Student: The target is a bacterial response regulatory domain-containing protein: MTAKSILLIDDEPNIAEVIAVCLESFKGWKVQVANSGKAGLSIVETLKPDAILLDVMMPTMDGITVYQNLQKNPATQNIPVIFLTAKVQASDREKFAQLGVVGTIAKPFEPLKISDQIAQMLNW

The starting antibody Fv, numbered sequentially along each chain, is: VH: QVQLVQSGAEVKKPGSSVKVSCKASGGTFSRNVIHWVRQAPGQGLEYLGYILPSSGRTNYNEKFKGRVTITADKSTSTAYMELSSLRSEDTAVYYCARGKVEELFLSFAYWGQGTMVTVSS VL: DVVMTQSPLSLPVTLGQPASISCRSSQSVVNTYGITLLYWFQQRPGQSPRRLIYKLSNRDSGVPDRFSGSGSGTDFTLKISRVEAEDVGVYYCMQSRYLPPTFGQGTKLEIK

Co-folded model of the target and the binder:
């Protein structure tokens, strides 16, 4: 039995809840939701998730800023990060790849497929 | 063909608790969220909360925080809603409902037959 | 909570005539994916609710094509092109973009 743990950082609570239900329903993963970048950073060291799903476009502290803070902290720098983004143009994907994220998932996402997409990106 | 069959009517005294069951058949019980909704006599519909049976994830309407508990038993494909500290205004028909995953989970595609709970002294 | 306001609350209709029910939300129920999370339910006398329309305009299986849903952002309409005797009941709109999901007050449709 392999119970994976995911921290989902997304400022839209209804979307975050849908994602959490999808991942828990189809894969049996445990999903902790944080509805801001600051909230996510405050719990990540204690939670020690196996991966982070990170919304790029958030008010106050965007996903790129959150990612940079995760990389500066030795306790969190090795946690794989997947971006959730409406920015799916080739230039955006190249920018995200240069930051070192594992992959990107387009918003809107497909509820029946998102768990398989994540598993594939993380080799789970 | 999804079916939701609820437990029978209950008469309760103020201050007591009630636990209503909802047995699901058809589709995959553990992967589908079970919602609870109530309707006071002659009134509209009011949401209570949900459970995802596979993980035990719940979410409750803040109006009922501390009084409602929703659980599920995967071995019997049955969800339960317990409401405590009953008052006369809790007199209502209580429904369970289920969505379809492909429609986002708050879609209420399927409804149980309802359970009348009467709170009277 | 998102407030859903229906009008009219009582709708007497002559058999065979069209009917139209309005629903307005206190804020947009369109999510960031462009999906309108607006639903219509029918409750016949003595029965549990039955879903008619999901995500703005999609009819459920078994719902007659005389029922249609439409609208934008905050202003929604359920239309019945030709009312039949079996259409008697109370109609509710509901939004599910925000938790808790919330329902309109209901519109009682009756044959005059």
């Amino acid at each position: 039995m392999t119970a994976k743990s995911i921290l989902l950082i997304d400022d839209e609570p209804n979307i975050a809840e849908v994602i959490a239900v999808c991942l828990e329903s189809f894969k049996g993963w445990k999903v902790q939701v944080a509805n801001s970048g600051k909230a996510g950073l405050s719990i990540v060291e204690t939670l020690k998730p196996d991966a982070i799903l990170l919304d790029v476009m958030m008010p106050t502290m965007d996903g790129i800023t959150v990612y940079q803070n995760l990389q500066k902290n030795p306790a969190t720098q090795n946690i794989p990060v997947i971006f959730l983004t409406a920015k799916v143009q080739a230039s955006d994907r190249e920018k995200f790849a240069q930051l070192g994220v594992v992959g990107t998932i387009a918003k809107p996402f497909e509820p029946l497929k998102i768990s398989d997409q994540i598993a594939q990106m993380l080799n789970w | 063909q999804v079916q939701l069959v609820q437990s029978g009517a209950e008469v309760k005294k103020p201050g007591s608790s009630v636990k209503v069951s909802c047995k699901a058949s058809g589709g995959t019980f553990s992967r589908n969220v079970i919602h609870w909704v109530r309707q006071a006599p002659g009134q509209g519909l009011e949401y209570l909360g949900y459970i995802l049976p596979s993980s035990g994830r719940t979410n409750y309407n803040e109006k009922f925080k501390g009084r409602v508990t929703i659980t599920a038993d995967k071995s019997t494909s049955t969800a339960y809603m317990e409401l405590s500290s009953l008052r006369s205004e809790d007199t209502a028909v209580y429904y369970c409902a289920r969505g379809k995953v492909e429609e986002l989970f708050l879609s209420f595609a399927y409804w149980g037959q309802g359970t009348m709970v009467t709170v009277s002294s | 909570d998102v407030v859903m306001t229906q009008s009219p609350l009582s709708l007497p209709v002559t058999l065979g005539q069209p009917a139209s029910i309005s629903c307005r939300s206190s804020q947009s129920v369109v999510n960031t994916y462009g999906i309108t999370l607006l639903y219509w339910f029918q409750q016949r006398p003595g029965q549990s609710p039955r879903r008619l329309i999901y995500k703005l305009s999609n009819r459920d299986s078994g719902v007659p094509d005389r029922f249609s849903g439409s609208g934008s952002g905050t202003d929604f309409t359920l239309k019945i092109s030709r009312v039949e005797a079996e259409d008697v009941g109370v109609y509710y709109c509901m939004q599910s973009r925000y938790l808790p999901p919330t329902f309109g007050q209901g519109t009682k449709l009756e044959i005059k």

Tutor: None of these binders has been made or tested, so every structure and binding effect is a prediction.

Student: In the first round, is the effect of heavy N59D on affinity positive, negative or null?

Tutor: Strongly negative, by prediction. Heavy N59, in CDR-H2, just grazes target E17, and the mutant has no reliable pose. Aspartate is about the same size but negatively charged, so repulsion from that glutamate is a likely cause. The start remains our working design.

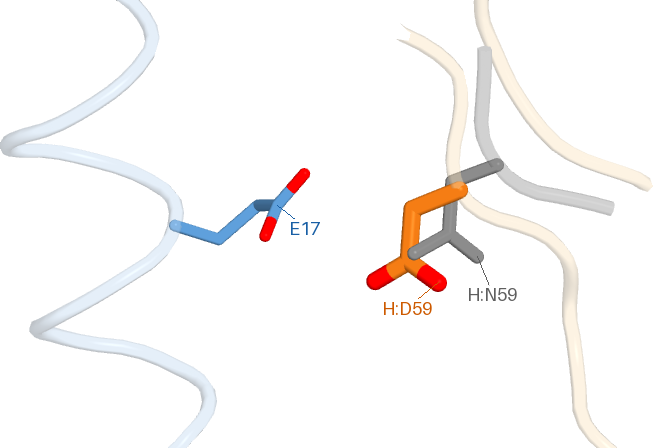
Heavy N59D beside target E17, with the old side chain gray, the new one orange and the target's residues blue. Each close-up shows one of several predicted models, with close polar atoms joined by dashes; only those that persist from model to model count as bonds in the text.

Student: How does heavy E102W + heavy F105W compare with the working design?

Tutor: It probably underperforms by a wide margin, and is dropped. In CDR-H3, heavy E102 rests against target L112, and heavy F105 against target E17, V18 and V21 on a helix. With the tryptophans, no convincing complex emerges. They may be too bulky here, though neither can be blamed individually.

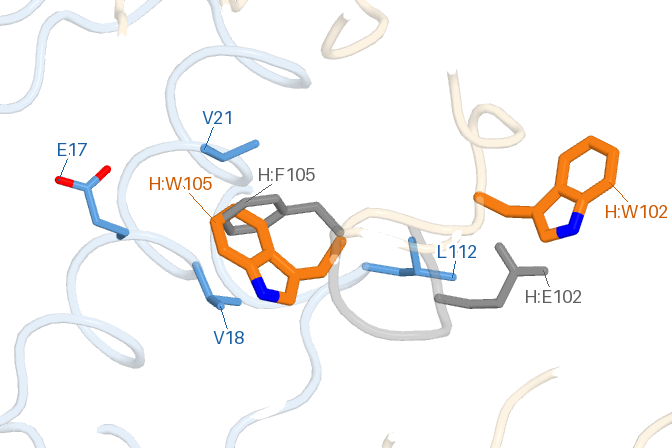
Heavy E102W + heavy F105W with target E17, V18, V21 and L112.

Student: What's the verdict on heavy F105T + light V29A?

Tutor: Favourable: predicted binding improves, and this becomes the working design. Heavy T105 gives up the ring's packing and only brushes target V18, while light position 29 has no lasting contact either way. The gains appear elsewhere in CDR-L1: light T32 forms two hydrogen bonds with target E12, and light Y33 gains one to target D10 while leaving target P108. Smaller side chains may let that loop settle differently, but the credit belongs to the pair.

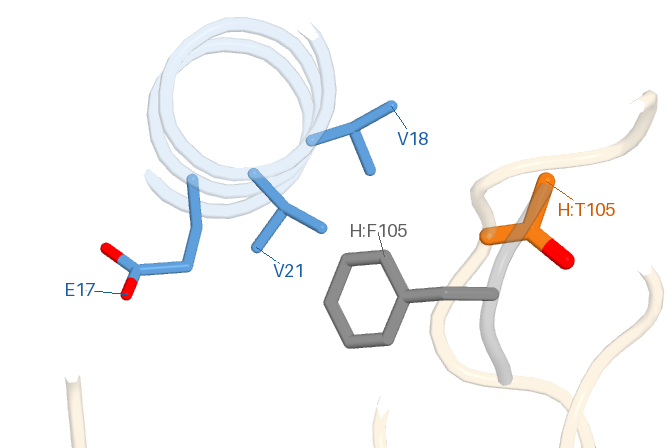
Heavy F105T with target E17, V18 and V21.

Student: Does heavy N59Y + light L99I make it a weaker binder?

Tutor: Not weaker, just about equivalent in the prediction, so neither mutation is kept. Heavy N59 by now hydrogen-bonds to target E17, and tyrosine loses that contact. In CDR-L3, light L99 touches target P13, while isoleucine also reaches target N14 and E17. The loss and gain may cancel, or both may matter little.

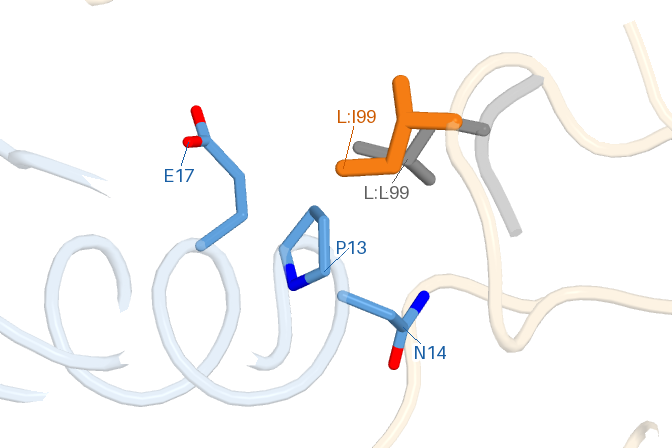
Light L99I with target P13, N14 and E17.

Student: Does heavy L52G + light Y33F disrupt association with the target?

Tutor: Yes, modelled association is severely disrupted, and the pair is discarded. Heavy L52 lies across target V21, E24 and S25. Light Y33 hydrogen-bonds to target D10 and nestles against target I15, K107 and F109. The mutant cannot be placed with confidence. Glycine removes a whole hydrophobic side chain and phenylalanine removes the bonding hydroxyl, so either loss could be responsible.

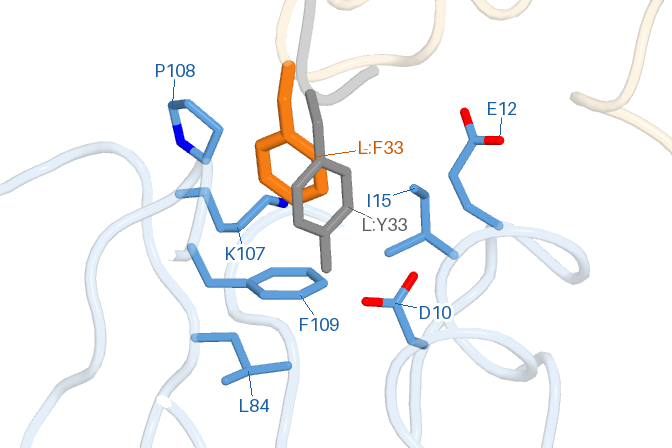
Light Y33F, laid onto the earlier design's pose, with target D10, I15, K107, F109 and their neighbours.

Student: Is binding better after heavy S54K + heavy R57Q, or not?

Tutor: It's predicted to be far worse, so the working design stands. Heavy S54 only skims target E24 and S25, but heavy R57 forms salt bridges with target E17 and E24 and a hydrogen bond to the backbone of target V31. The mutant has no dependable pose. Neutral glutamine cannot make those bridges, which is a plausible cause, although the lysine may contribute.

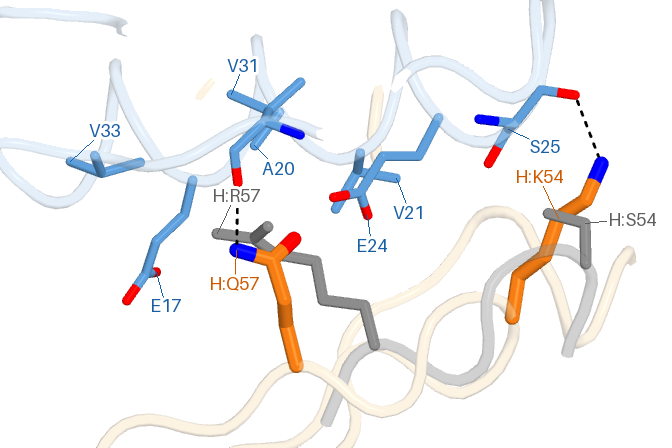
Heavy S54K + heavy R57Q with target residues including E17, E24, S25 and V31.

Student: Which way does heavy V33L + heavy L104I move affinity, if at all?

Tutor: The computed effect is negative, and both are left behind. Heavy position 33, in CDR-H1, touches target V21 before and after. Heavy position 104 trades target P111 for target V21, C22 and F26. Meanwhile heavy Y50 comes away from target V21, and light T32 loses both bonds to target E12. The new packing may come at the expense of the fit elsewhere.

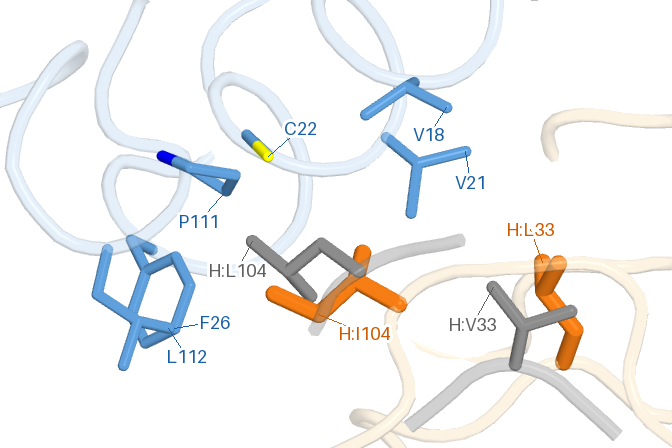
Heavy V33L + heavy L104I with target V18, V21, C22, F26, P111 and L112.

Student: How does heavy R31W measure up against the working design?

Tutor: It probably underperforms badly, and isn't kept. Heavy R31, in CDR-H1, has a backbone hydrogen bond with target S25 and leans on target F26. Tryptophan might seem a good partner for phenylalanine, yet no trustworthy pose results. This end of the helix may suit a flexible, polar side chain better than a rigid ring.

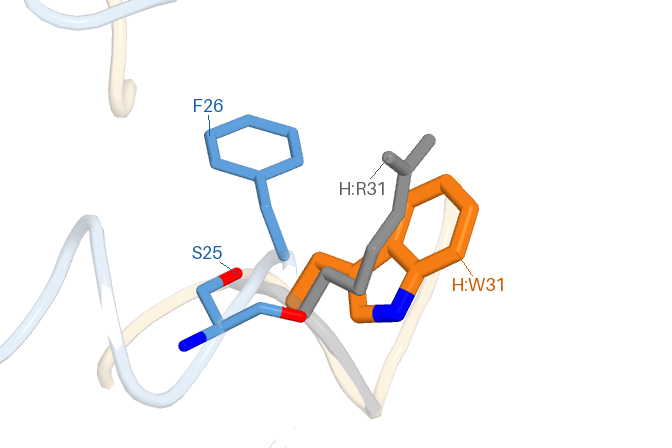
Heavy R31W with target S25 and F26.

Student: And the verdict on heavy L104E + light L37H?

Tutor: Unfavourable, with weaker predicted binding, so nothing carries forward. Heavy L104 sits against target P111, whereas glutamate only grazes target N14 and V18. Light position 37 keeps a faint contact with target N14 and adds one with target I15. Heavy T105 gains packing with target V21, and light Y33 a hydrogen bond to target K107. Putting a charge near a hydrophobic patch may outweigh those gains, but this round doesn't separate the mutations.

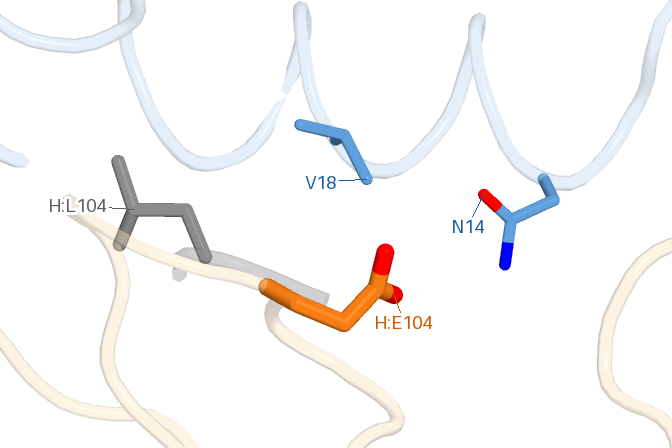
Heavy L104E with target N14 and V18, the old binder laid onto the new pose.

Student: I wonder whether heavy R57E weakens the binder.

Tutor: Yes, it's expected to bind more weakly, so arginine stays. The salt bridges to target E17 and E24 vanish, as does the bond to target V31. The antibody adopts a different pose, with heavy E57 against target K30. As a single mutation, this supports the idea that the two target glutamates favor a positive partner.

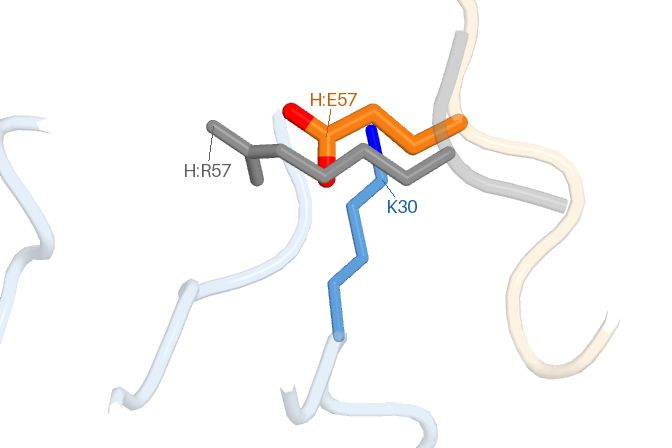
Heavy R57E with target K30, the old binder laid onto the new pose.

Student: Does light S96D disrupt association?

Tutor: No, association is predicted to improve, and the mutation joins the working design. Serine and aspartate at this CDR-L3 position both have a backbone hydrogen bond with target N14. Elsewhere, heavy L52 picks up target E17 and heavy S54 bonds to target E24, while heavy R31 loses its bond to target S25, and heavy V33 and Y50 leave target V21. These mixed shifts don't clearly explain the gain.

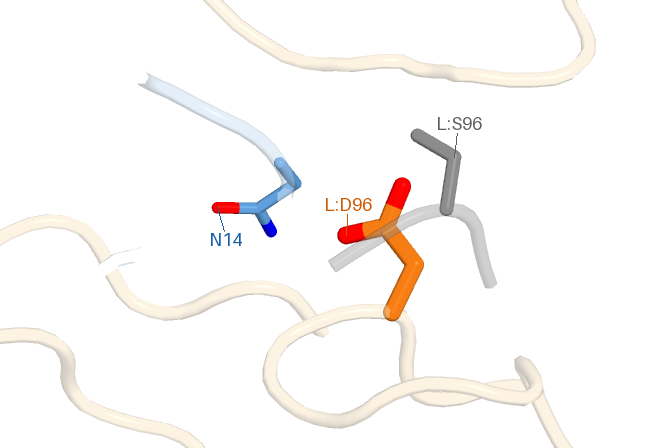
Light S96D with target N14.

Student: Is binding any better after heavy V33L + light D60A?

Tutor: Not better; essentially unchanged in the model, so the working design stays. Leucine reaches target V21, which heavy V33 currently doesn't, and light position 60, in CDR-L2, has no stable contact either way. Heavy S55 replaces heavy S54 in bonding to target E24, among other small rearrangements. An added hydrophobic contact doesn't guarantee an improvement.

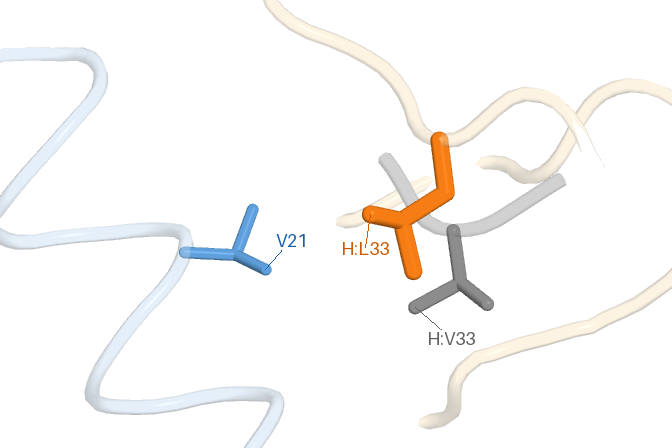
Heavy V33L with target V21.

Student: Is heavy V101G + light L37E positive, negative or null for affinity?

Tutor: Positive, as computed, and both enter the working design. Heavy V101 contacts target V18 and C22, which glycine gives up, while light position 37 still only brushes target N14. Heavy V33 and Y50 regain target V21, and heavy L52 shifts from target E17 to S25. Heavy S54 loses its bond to target E24, and heavy L104 its contact with target I15. Glycine may let CDR-H3 relax against the helix, but the glutamate could matter as much.

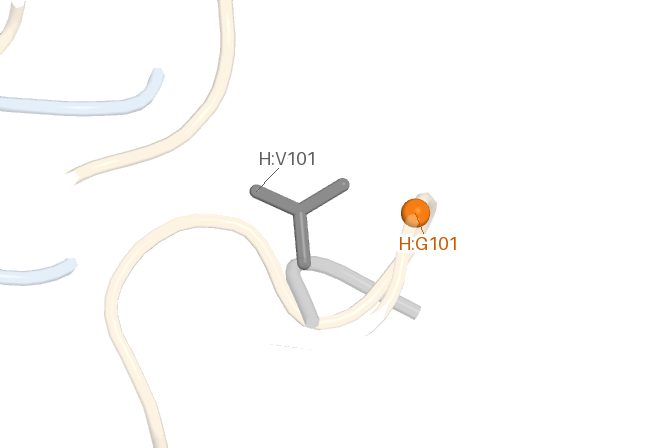
Heavy V101G, the old binder laid onto the new pose, with no target residue near enough to draw.

Student: How does heavy Y50F compare with that design?

Tutor: It probably underperforms, so tyrosine is retained. Heavy Y50, in CDR-H2, hydrogen-bonds to target E17 and presses against target V21. Phenylalanine keeps only a glancing contact with target E17. Since the hydroxyl is the sole difference, its bond likely helps hold the ring in place.

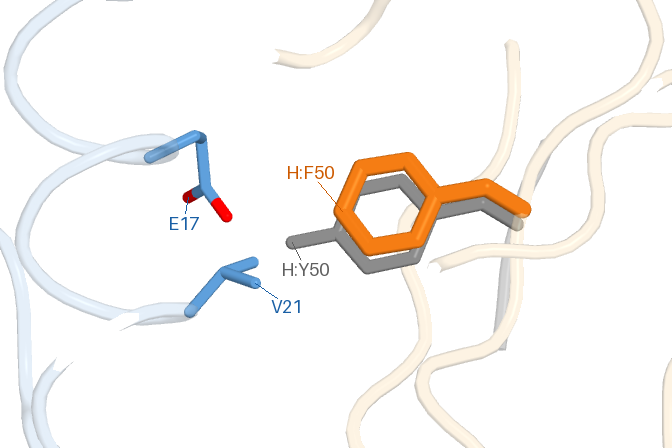
Heavy Y50F with target E17 and V21.

Student: What's the verdict on heavy S54V + light E37N?

Tutor: Very unfavourable, with much weaker predicted binding, and neither is adopted. Heavy S54 scarcely meets target E24 and S25, and light E37 scarcely meets target N14, yet the mutant has no credible pose. Such faint contacts don't explain the drop; loop shape or charge might.

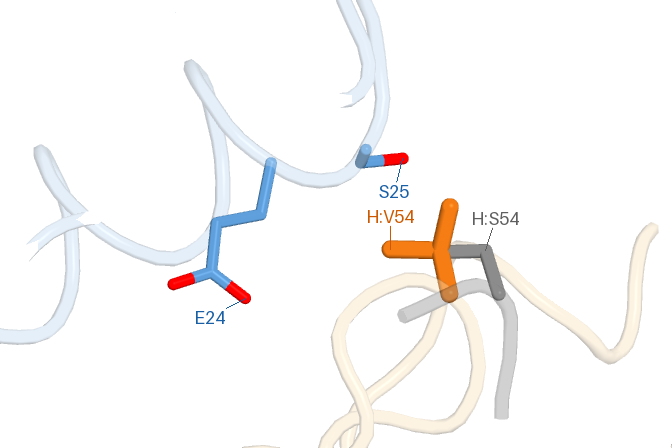
Heavy S54V, laid onto the earlier design's pose, with target E24 and S25.

Student: Which design comes out best overall?

Tutor: The one carrying heavy V101G + heavy F105T + light V29A + light L37E + light S96D. It is predicted to bind far better than the start, with a confidently modelled interface: VH: QVQLVQSGAEVKKPGSSVKVSCKASGGTFSRNVIHWVRQAPGQGLEYLGYILPSSGRTNYNEKFKGRVTITADKSTSTAYMELSSLRSEDTAVYYCARGKGEELTLSFAYWGQGTMVTVSS VL: DVVMTQSPLSLPVTLGQPASISCRSSQSAVNTYGITELYWFQQRPGQSPRRLIYKLSNRDSGVPDRFSGSGSGTDFTLKISRVEAEDVGVYYCMQDRYLPPTFGQGTKLEIK

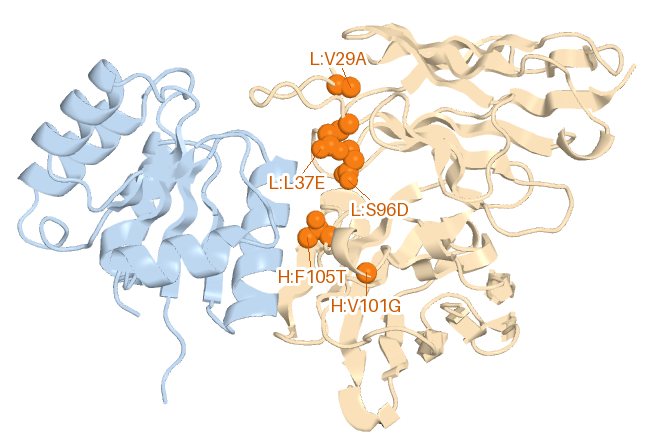
The whole final complex, with the target pale blue, the binder pale orange and side chains that differ from the start as orange spheres.

Student: So what does this target want from a binder?

Tutor: Along its helix, the predictions favor a positive charge and hydrogen-bond donors facing target E17 and E24. Heavy R57 and the hydroxyl of heavy Y50 have the clearest support, joined by heavy S55 and N59. Heavy V33, Y50, L52 and T105 surround target V21, hydrophobic heavy L104 covers target C22, F26 and L112, and flexible heavy R31 meets target S25 and F26.

On the light chain, they favor polar partners: light T32 and R97 for target E12, light D96 for target N14, and light Y33, whose hydroxyl reaches target D10 while its ring lies against target I15, K107 and F109. Small residues at heavy 101 and 105 and glutamate at light 37 also fare well, though each arrives with another mutation.

The predictions argue against acids at heavy 57 or 59, tryptophan at heavy 31 and phenylalanine at heavy 50. Paired mutations suggest, less firmly, avoiding extra bulk in CDR-H3, a charge at heavy 104, larger residues at heavy 54, and trimming heavy L52 or light Y33.